Substitutions in a nanobody against a YbaB/EbfC family protein

The nanobody covers a surface of helices and neighboring loops, part hydrophobic and part charged, on a YbaB/EbfC family nucleoid-associated protein from Actinomycetes. All structures and binding effects here are model predictions, and experiments might show otherwise.

Target sequence: MPTHDPRDVLSLLGRLSADLPAVQEEASRAAAEVAAETFEGTAADGRIVARVTGLGVVTEVTIGELARRGMDNLSLGDAVTEAVRAGEDAGRRALRERMAGLTIGGRPLSELAPFDRE

Starting nanobody: QVQLVESGGGSVQAGGSLRLSCAASGRTYGILLMAWFRQAPGKERENVAVILWKDGETYYAESVKGRFTISRDNAKNTVYLQMNSLKPEDTAVYYCAALVFIDDVGAPNFFTDYWGQGTQVTVSS

Structure prediction before any mutation:
Amino acid sequence: MPTHDPRDVLSLLGRLSADLPAVQEEASRAAAEVAAETFEGTAADGRIVARVTGLGVVTEVTIGELARRGMDNLSLGDAVTEAVRAGEDAGRRALRERMAGLTIGGRPLSELAPFDRE
Amino acid sequence: QVQLVESGGGSVQAGGSLRLSCAASGRTYGILLMAWFRQAPGKERENVAVILWKDGETYYAESVKGRFTISRDNAKNTVYLQMNSLKPEDTAVYYCAALVFIDDVGAPNFFTDYWGQGTQVTVSS
Repeated sequence: MPTHDPRDVLSLLGRLSADLPAVQEEASRAAAEVAAETFEGTAADGRIVARVTGLGVVTEVTIGELARRGMDNLSLGDAVTEAVRAGEDAGRRALRERMAGLTIGGRPLSELAPFDRE
Repeated sequence: QVQLVESGGGSVQAGGSLRLSCAASGRTYGILLMAWFRQAPGKERENVAVILWKDGETYYAESVKGRFTISRDNAKNTVYLQMNSLKPEDTAVYYCAALVFIDDVGAPNFFTDYWGQGTQVTVSS
């Protein structure tokens, strides 16, 4: 149950430009950590693995022998794309997790934002 | 990008009612809260009401408590301000605002506010 002073939210909005830089700086530090990390995405029941940085740079794609032998070119391309997008999604989730405790108007971001997906 | 469009402003006699609407479009799942502000001629802009998007909690400026109600319709991504018992001092341009969280690692800003164009409310004696 929320126990925060409701005046904190009104104060944030009334002084948004004054208060936002500190929250943004803290978020930027979290983002810099995630940007330097590598995240894994998979497809084809794990037979295709993509490694993607937090900034979306693909650093490695591994295509298992069974996937290569058992898939046509279009299906393989689609599966690689799926694996890359899954890695990108993992990076976005990591960012949200690192920022979950940031407070805005006395409330943690995890209580304000829908961190479900997308 | 979130775009906010206000409507429902107009002229009314003291004691009357108006309902403002603010439709949000674009990247609406990052909205943390929405709010109404107003700016009367010669005065600084002031917050009138806030609604937290996830849980629906509401907050009001003391000058409007009991007369104004902020509400939302999540299916339409729309926020309303029901204004009752209007007074001449409520005359102002009313603005809808949203605070939005952006979860893109490469974004230049992770918290951004968006504002509508404003809608005029005029209350005559």

Residues are numbered sequentially along each chain, not by an antibody scheme. Substitutions are always in the binder, and each variant is built on the current lead and compared with it.

1. Ile31Phe in CDR1 comes with Asn109Tyr and Phe110Asp in CDR3. Ile31 and Asn109 only graze the target, while Phe110 lies against target Gln24, Ala27, Ser28, Ala31 and Met99. With these applied, predicted binding is sharply reduced. No reliable pose emerges. Putting a charge on a largely nonpolar patch is a plausible cause, though the three changes cannot be separated.

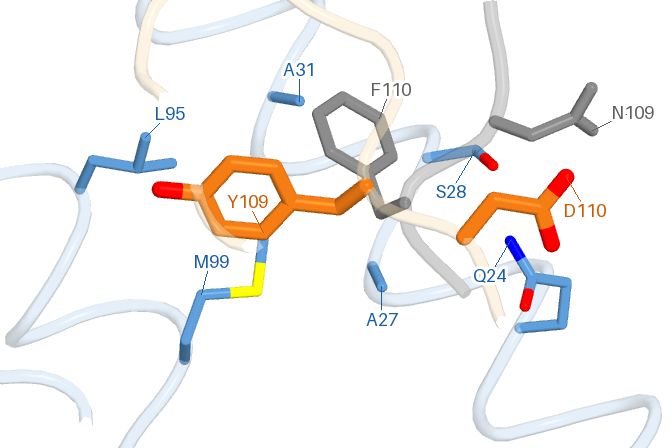
Phe110Asp and Asn109Tyr near target Gln24, Ala27, Ser28 and Ala31, with old side chains gray, new ones orange and target residues blue. In every panel, a dashed line is a polar contact in that particular model; the text goes by what most predictions agree on, which may be fewer bonds.

2. Asn109Thr alone changes a residue that brushes target Gln24. It likely leaves complex formation unaffected, and the lead stays. Threonine makes the same faint contact, suggesting that this side chain contributes little.

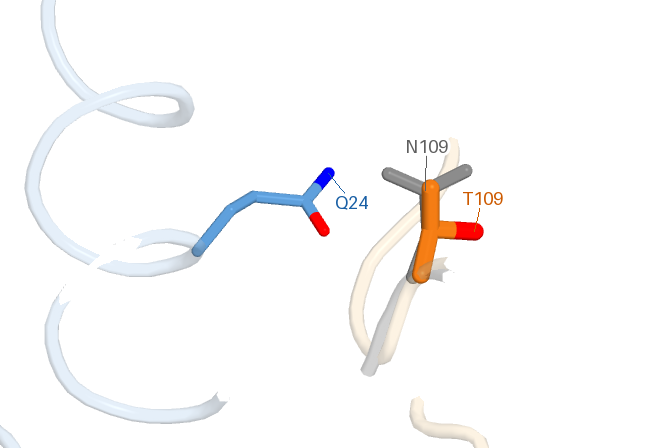
Asn109Thr beside target Gln24.

3. Leu52Tyr in CDR2 joins Phe101Met and Phe111Val. Leu52 has little contact, but Phe101 meets target Met99, Leu109 and Phe115, and Phe111 meets target Leu20, Val23, Ile104 and Leu109. The combination compromises predicted affinity. The pose is uncertain; valine may be too short to fill the space Phe111 leaves.

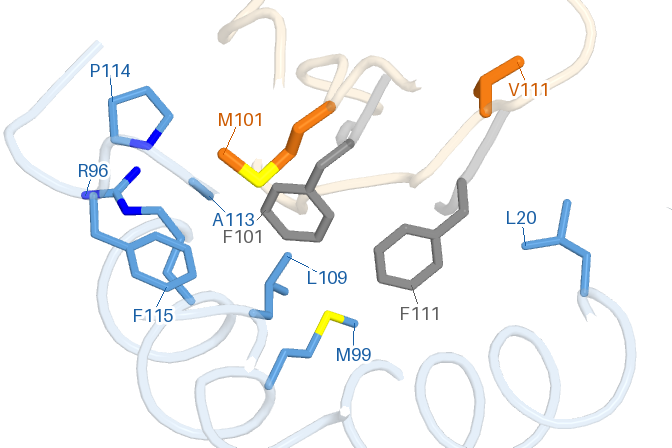
Phe111Val and Phe101Met, overlaid on the lead's pose, near target Leu20, Met99, Leu109 and Phe115.

4. Glu57Asp shortens a CDR2 side chain that forms a salt bridge with target Arg107. This variant roughly matches the lead in modelled binding and is not kept. Aspartate makes no lasting contact, so the bridge seems dispensable, perhaps because binder Asp55 also pairs with that arginine.

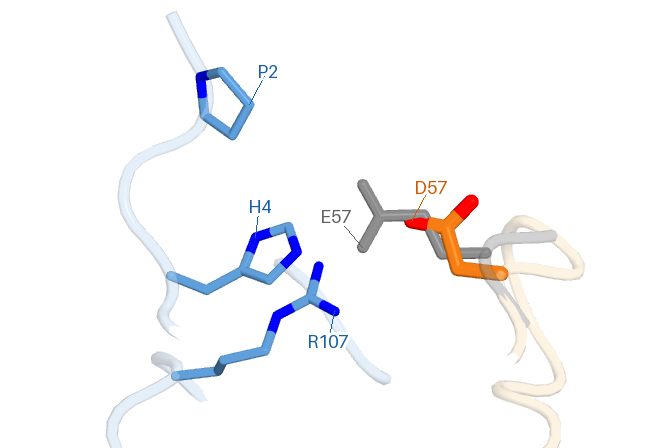
Glu57Asp near target Arg107.

5. Leu52Pro and Tyr59Phe alter a residue that skims target Arg107 and Leu112 and another that rests on target Pro6. With both applied, binding is presumably much weaker. The complex has no dependable pose. Proline restricts the backbone and may distort CDR2, although the lost tyrosine hydroxyl could also matter.

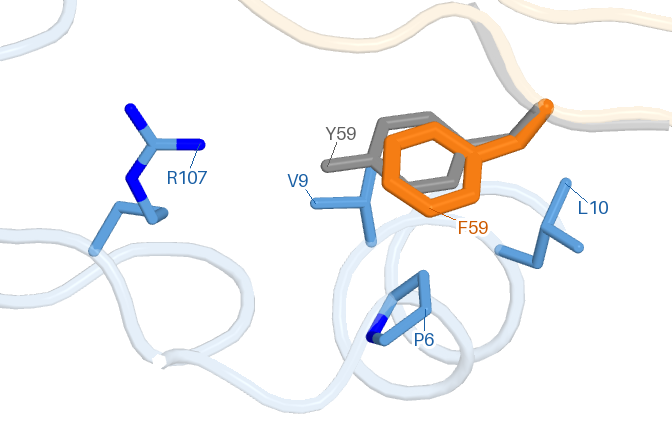
Tyr59Phe, overlaid on the lead's pose, near target Pro6 and Val9.

6. Phe101Leu replaces the ring lying against target Met99, Leu109 and Phe115. It likely favors complex formation, and becomes the current lead. Leucine keeps all three partners, while binder Asn47 gains target Leu13 and binder Phe111 trades target Ile104 for Gln24. A smaller hydrophobic side chain may let the interface settle more comfortably.

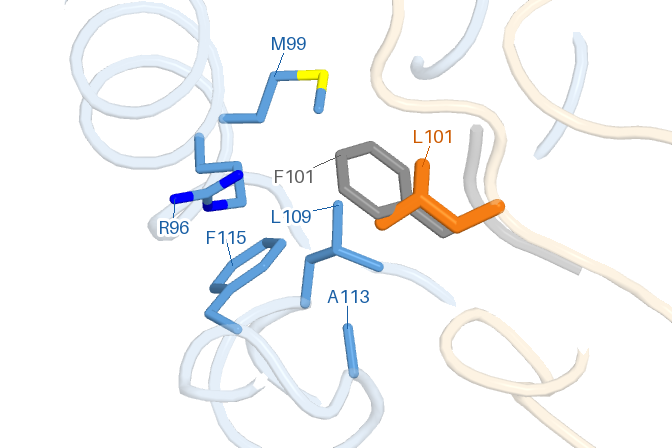
Phe101Leu among target Met99, Leu109 and Phe115.

7. Tyr59Met is paired with Val105Gln. In the current lead, Tyr59 covers target Arg7, Asp8, Val9 and Leu12, and Val105 nestles among target Ala31, Val34, Ala35, Gly54 and Leu95. The pair severely compromises predicted affinity. No clear pose is found, and a longer, polar glutamine may suit that nonpolar site poorly.

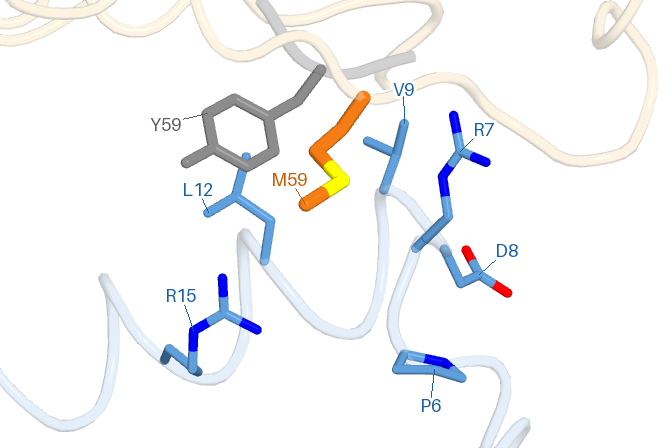
Tyr59Met near target Arg7, Asp8, Val9 and Leu12.

8. Leu101Phe restores the original ring, alongside Asp103Glu and Val105Pro. Asp103 forms a salt bridge with target Arg96, and the other two occupy the hydrophobic sites just described. This variant underperforms the lead in modelled binding. Glutamate preserves the bridge, but proline retains only target Leu95. Undoing the earlier gain and losing the valine's packing could each contribute.

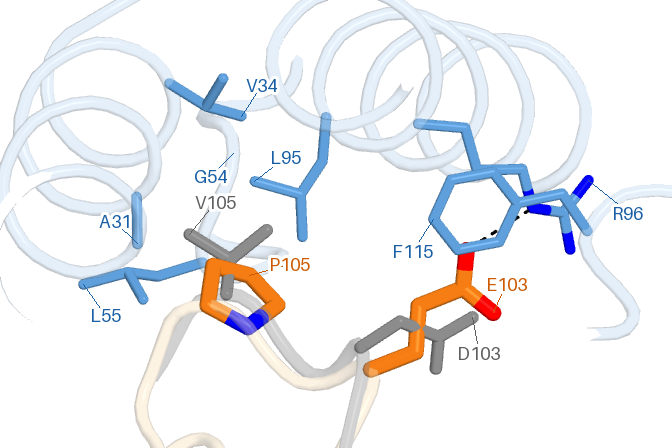
Val105Pro and Asp103Glu near target Ala31, Val34, Leu95 and Arg96.

9. Tyr29Phe, Asp103Phe and Phe110Pro change residues that contact target Arg117, Arg96 and the Gln24 helix, respectively. With all three applied, predicted binding falls steeply. The pose is unresolved. Phenylalanine cannot form the salt bridge, and proline lacks both an aromatic ring and a backbone NH, so there are several possible causes.

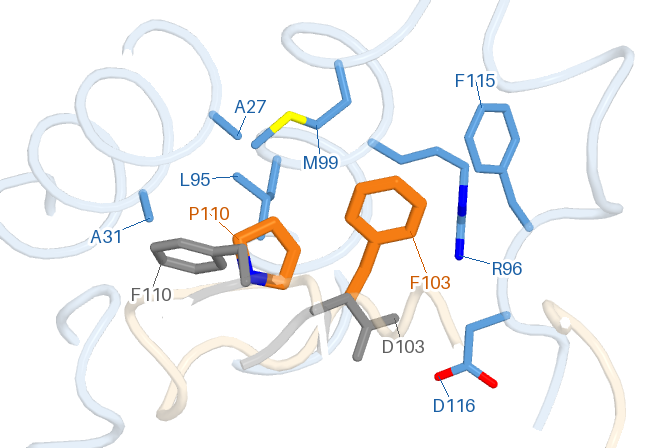
Asp103Phe and Phe110Pro near target Ala27, Ala31 and Arg96.

10. Tyr59Ser removes the ring covering target Arg7, Asp8, Val9 and Leu12. It likely leaves complex formation about the same, and the lead is unchanged. Serine only grazes target Leu12, and binder Tyr60 loses a backbone hydrogen bond to target Val9. New contacts from binder Leu52 and Phe111 may compensate; a residue that touches much is not necessarily essential.

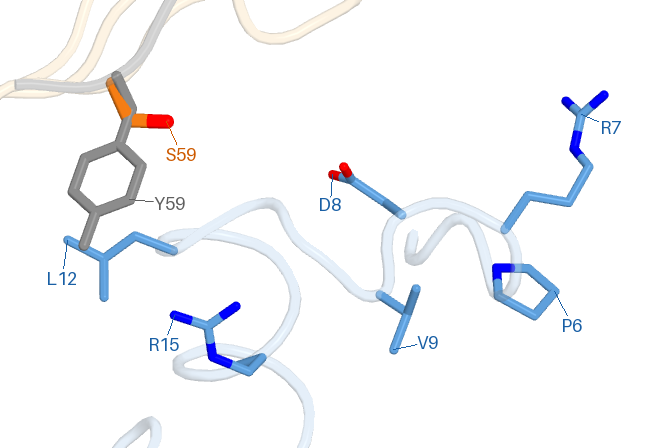
Tyr59Ser near target Arg7, Asp8, Val9 and Leu12.

11. Gly106Arg, Pro108Glu and Phe110Tyr all fall in CDR3. Gly106 and Pro108 lightly touch target Leu55 and Gln24, respectively, while Phe110 lies along the helix and hydrogen-bonds to target Gln24 through its backbone. The set boosts predicted affinity and is carried forward. Arg106 hydrogen-bonds to the backbone of target Leu55, Glu108 remains peripheral, and Tyr110 keeps the helix contacts but loses target Leu95. The added bond may help, though no substitution is tested alone.

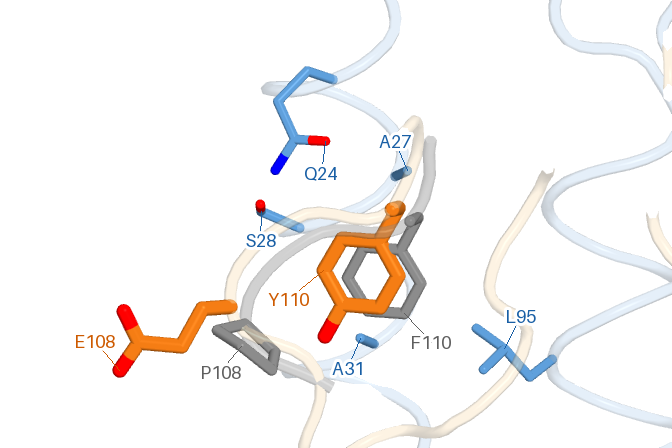
Phe110Tyr and Pro108Glu near target Gln24, Ala27, Ser28 and Ala31.

12. Glu57Thr accompanies Tyr110Thr and Phe111Asn. Glu57 now pairs with both target Arg7 and Arg107, and the two rings cover the target between Leu20 and Ala31. This variant is predicted to bind far less well than the lead. It has no trustworthy pose. Small polar residues probably cannot replace so much hydrophobic packing, and the salt bridges are forfeited too.

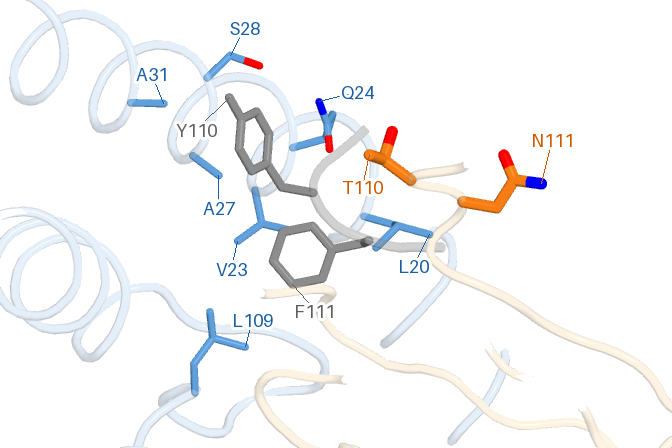
Tyr110Thr and Phe111Asn, overlaid on the lead's pose, near target Leu20, Val23, Gln24 and Ala27.

13. Glu57Tyr and Arg106Ile replace the partner of those two target arginines and the hydrogen-bond donor to target Leu55. With the pair applied, binding is presumably greatly reduced. Tyr57 still touches target Arg7 and Ile106 touches target Leu55, but the polar links are gone. Packing alone seems a poor replacement, though either change could dominate.

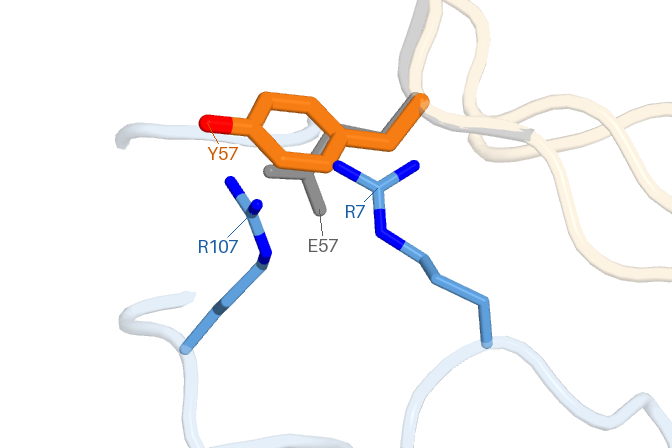
Glu57Tyr near target Arg7 and Arg107.

14. Tyr29Trp and Val50Ile enlarge a CDR1 residue that just reaches target Pro114 and a CDR2 residue resting on target Val9 and Leu12. Together they likely favor complex formation, and both enter the current lead. Trp29 lies against target Arg96, Pro114 and Phe115 and hydrogen-bonds to the Pro114 backbone, while Ile50 adds target Leu13. Both plausibly fill unused space.

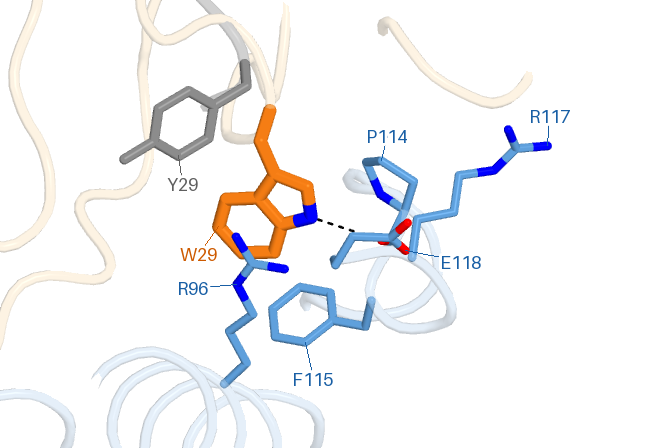
Tyr29Trp near target Arg96, Pro114 and Phe115.

15. Asp55Ser, Tyr59Glu and Asp104Leu come together. Asp55 bridges to target Arg107, Tyr59 covers target Pro6 through Val9 and Leu12, and Asp104 skims target Arg92 and Leu95. The set heavily compromises predicted affinity. No convincing pose results. Since position 59 earlier tolerated serine, likelier causes than the missing ring are the lost bridge or a new negative charge near target Asp8.

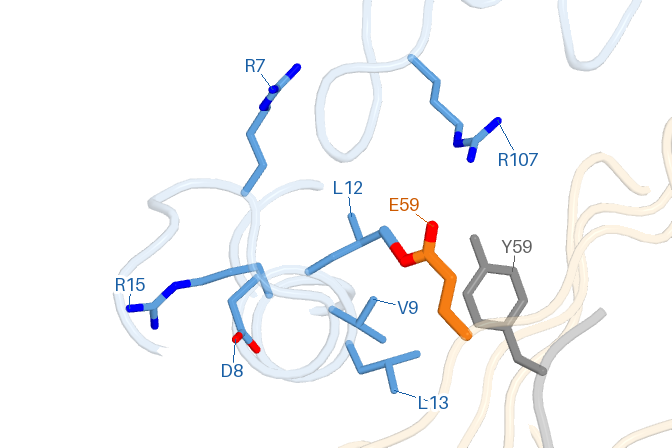
Tyr59Glu near target Arg7, Asp8, Val9 and Leu12.

16. Tyr59Ser returns, now with Phe111Tyr. Tyr59 covers the same N-terminal stretch, and Phe111 contacts target Leu20, Val23, Gln24 and Leu109. This variant underperforms the lead in modelled binding. The pose shifts: Ser59 keeps only target Val9, Tyr111 loses target Val23 and Leu109, and binder Trp29 loses its hydrogen bond. The added hydroxyl may disturb a hydrophobic site, although serine was neutral only in an earlier lead.

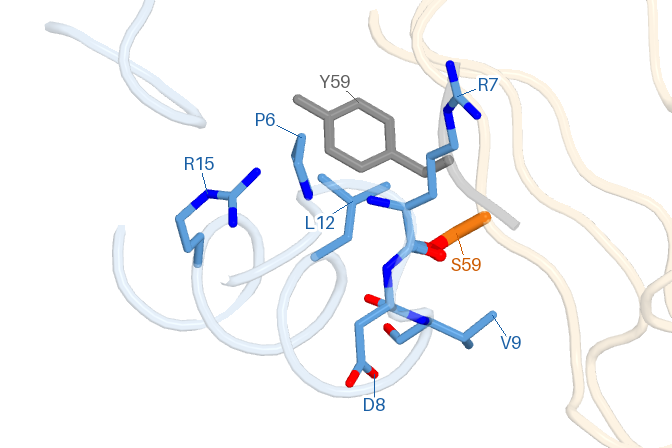
Tyr59Ser near target Pro6, Arg7, Val9 and Leu12.

The best design overall is variant 14, which carries Tyr29Trp, Val50Ile, Phe101Leu, Gly106Arg, Pro108Glu and Phe110Tyr. Its interface is modelled with confidence, and it is predicted to bind far better than the starting nanobody.

Final nanobody: QVQLVESGGGSVQAGGSLRLSCAASGRTWGILLMAWFRQAPGKERENVAIILWKDGETYYAESVKGRFTISRDNAKNTVYLQMNSLKPEDTAVYYCAALVLIDDVRAENYFTDYWGQGTQVTVSS

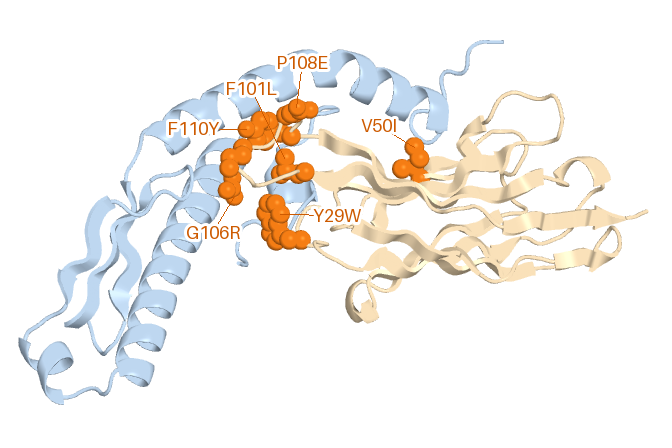
The final complex, with the target pale blue, the binder pale orange and side chains that differ from the start as orange spheres.

The predictions favor a hydrophobic CDR3 surface fitted closely to this target. That means leucine rather than phenylalanine at binder position 101, against target Met99, Leu109 and Phe115, and a compact valine at 105, by target Val34 and Ala35. It also means an aromatic ring at 110, along the target's Gln24 helix, and phenylalanine at 111, by target Leu20 and Val23. On either side, tryptophan at 29 and isoleucine at 50 are favored as a pair, reaching target Pro114 and Leu13, respectively.

Around this core, the favored designs keep acidic binder residues facing the target's arginines: Asp55 and Glu57 toward Arg107 and Arg7, and Asp103 toward Arg92 and Arg96. Binder Arg106 belongs to a favorable set, though its hydrogen bond is not evident in the final model. Positions 57, 59 and 109 each tolerate a smaller residue in earlier leads. The predictions argue against small or polar replacements at 110 and 111, prolines at 52, 105 or 110, and stripping away the acidic residues, with the caution that each of these warnings comes from variants carrying several substitutions.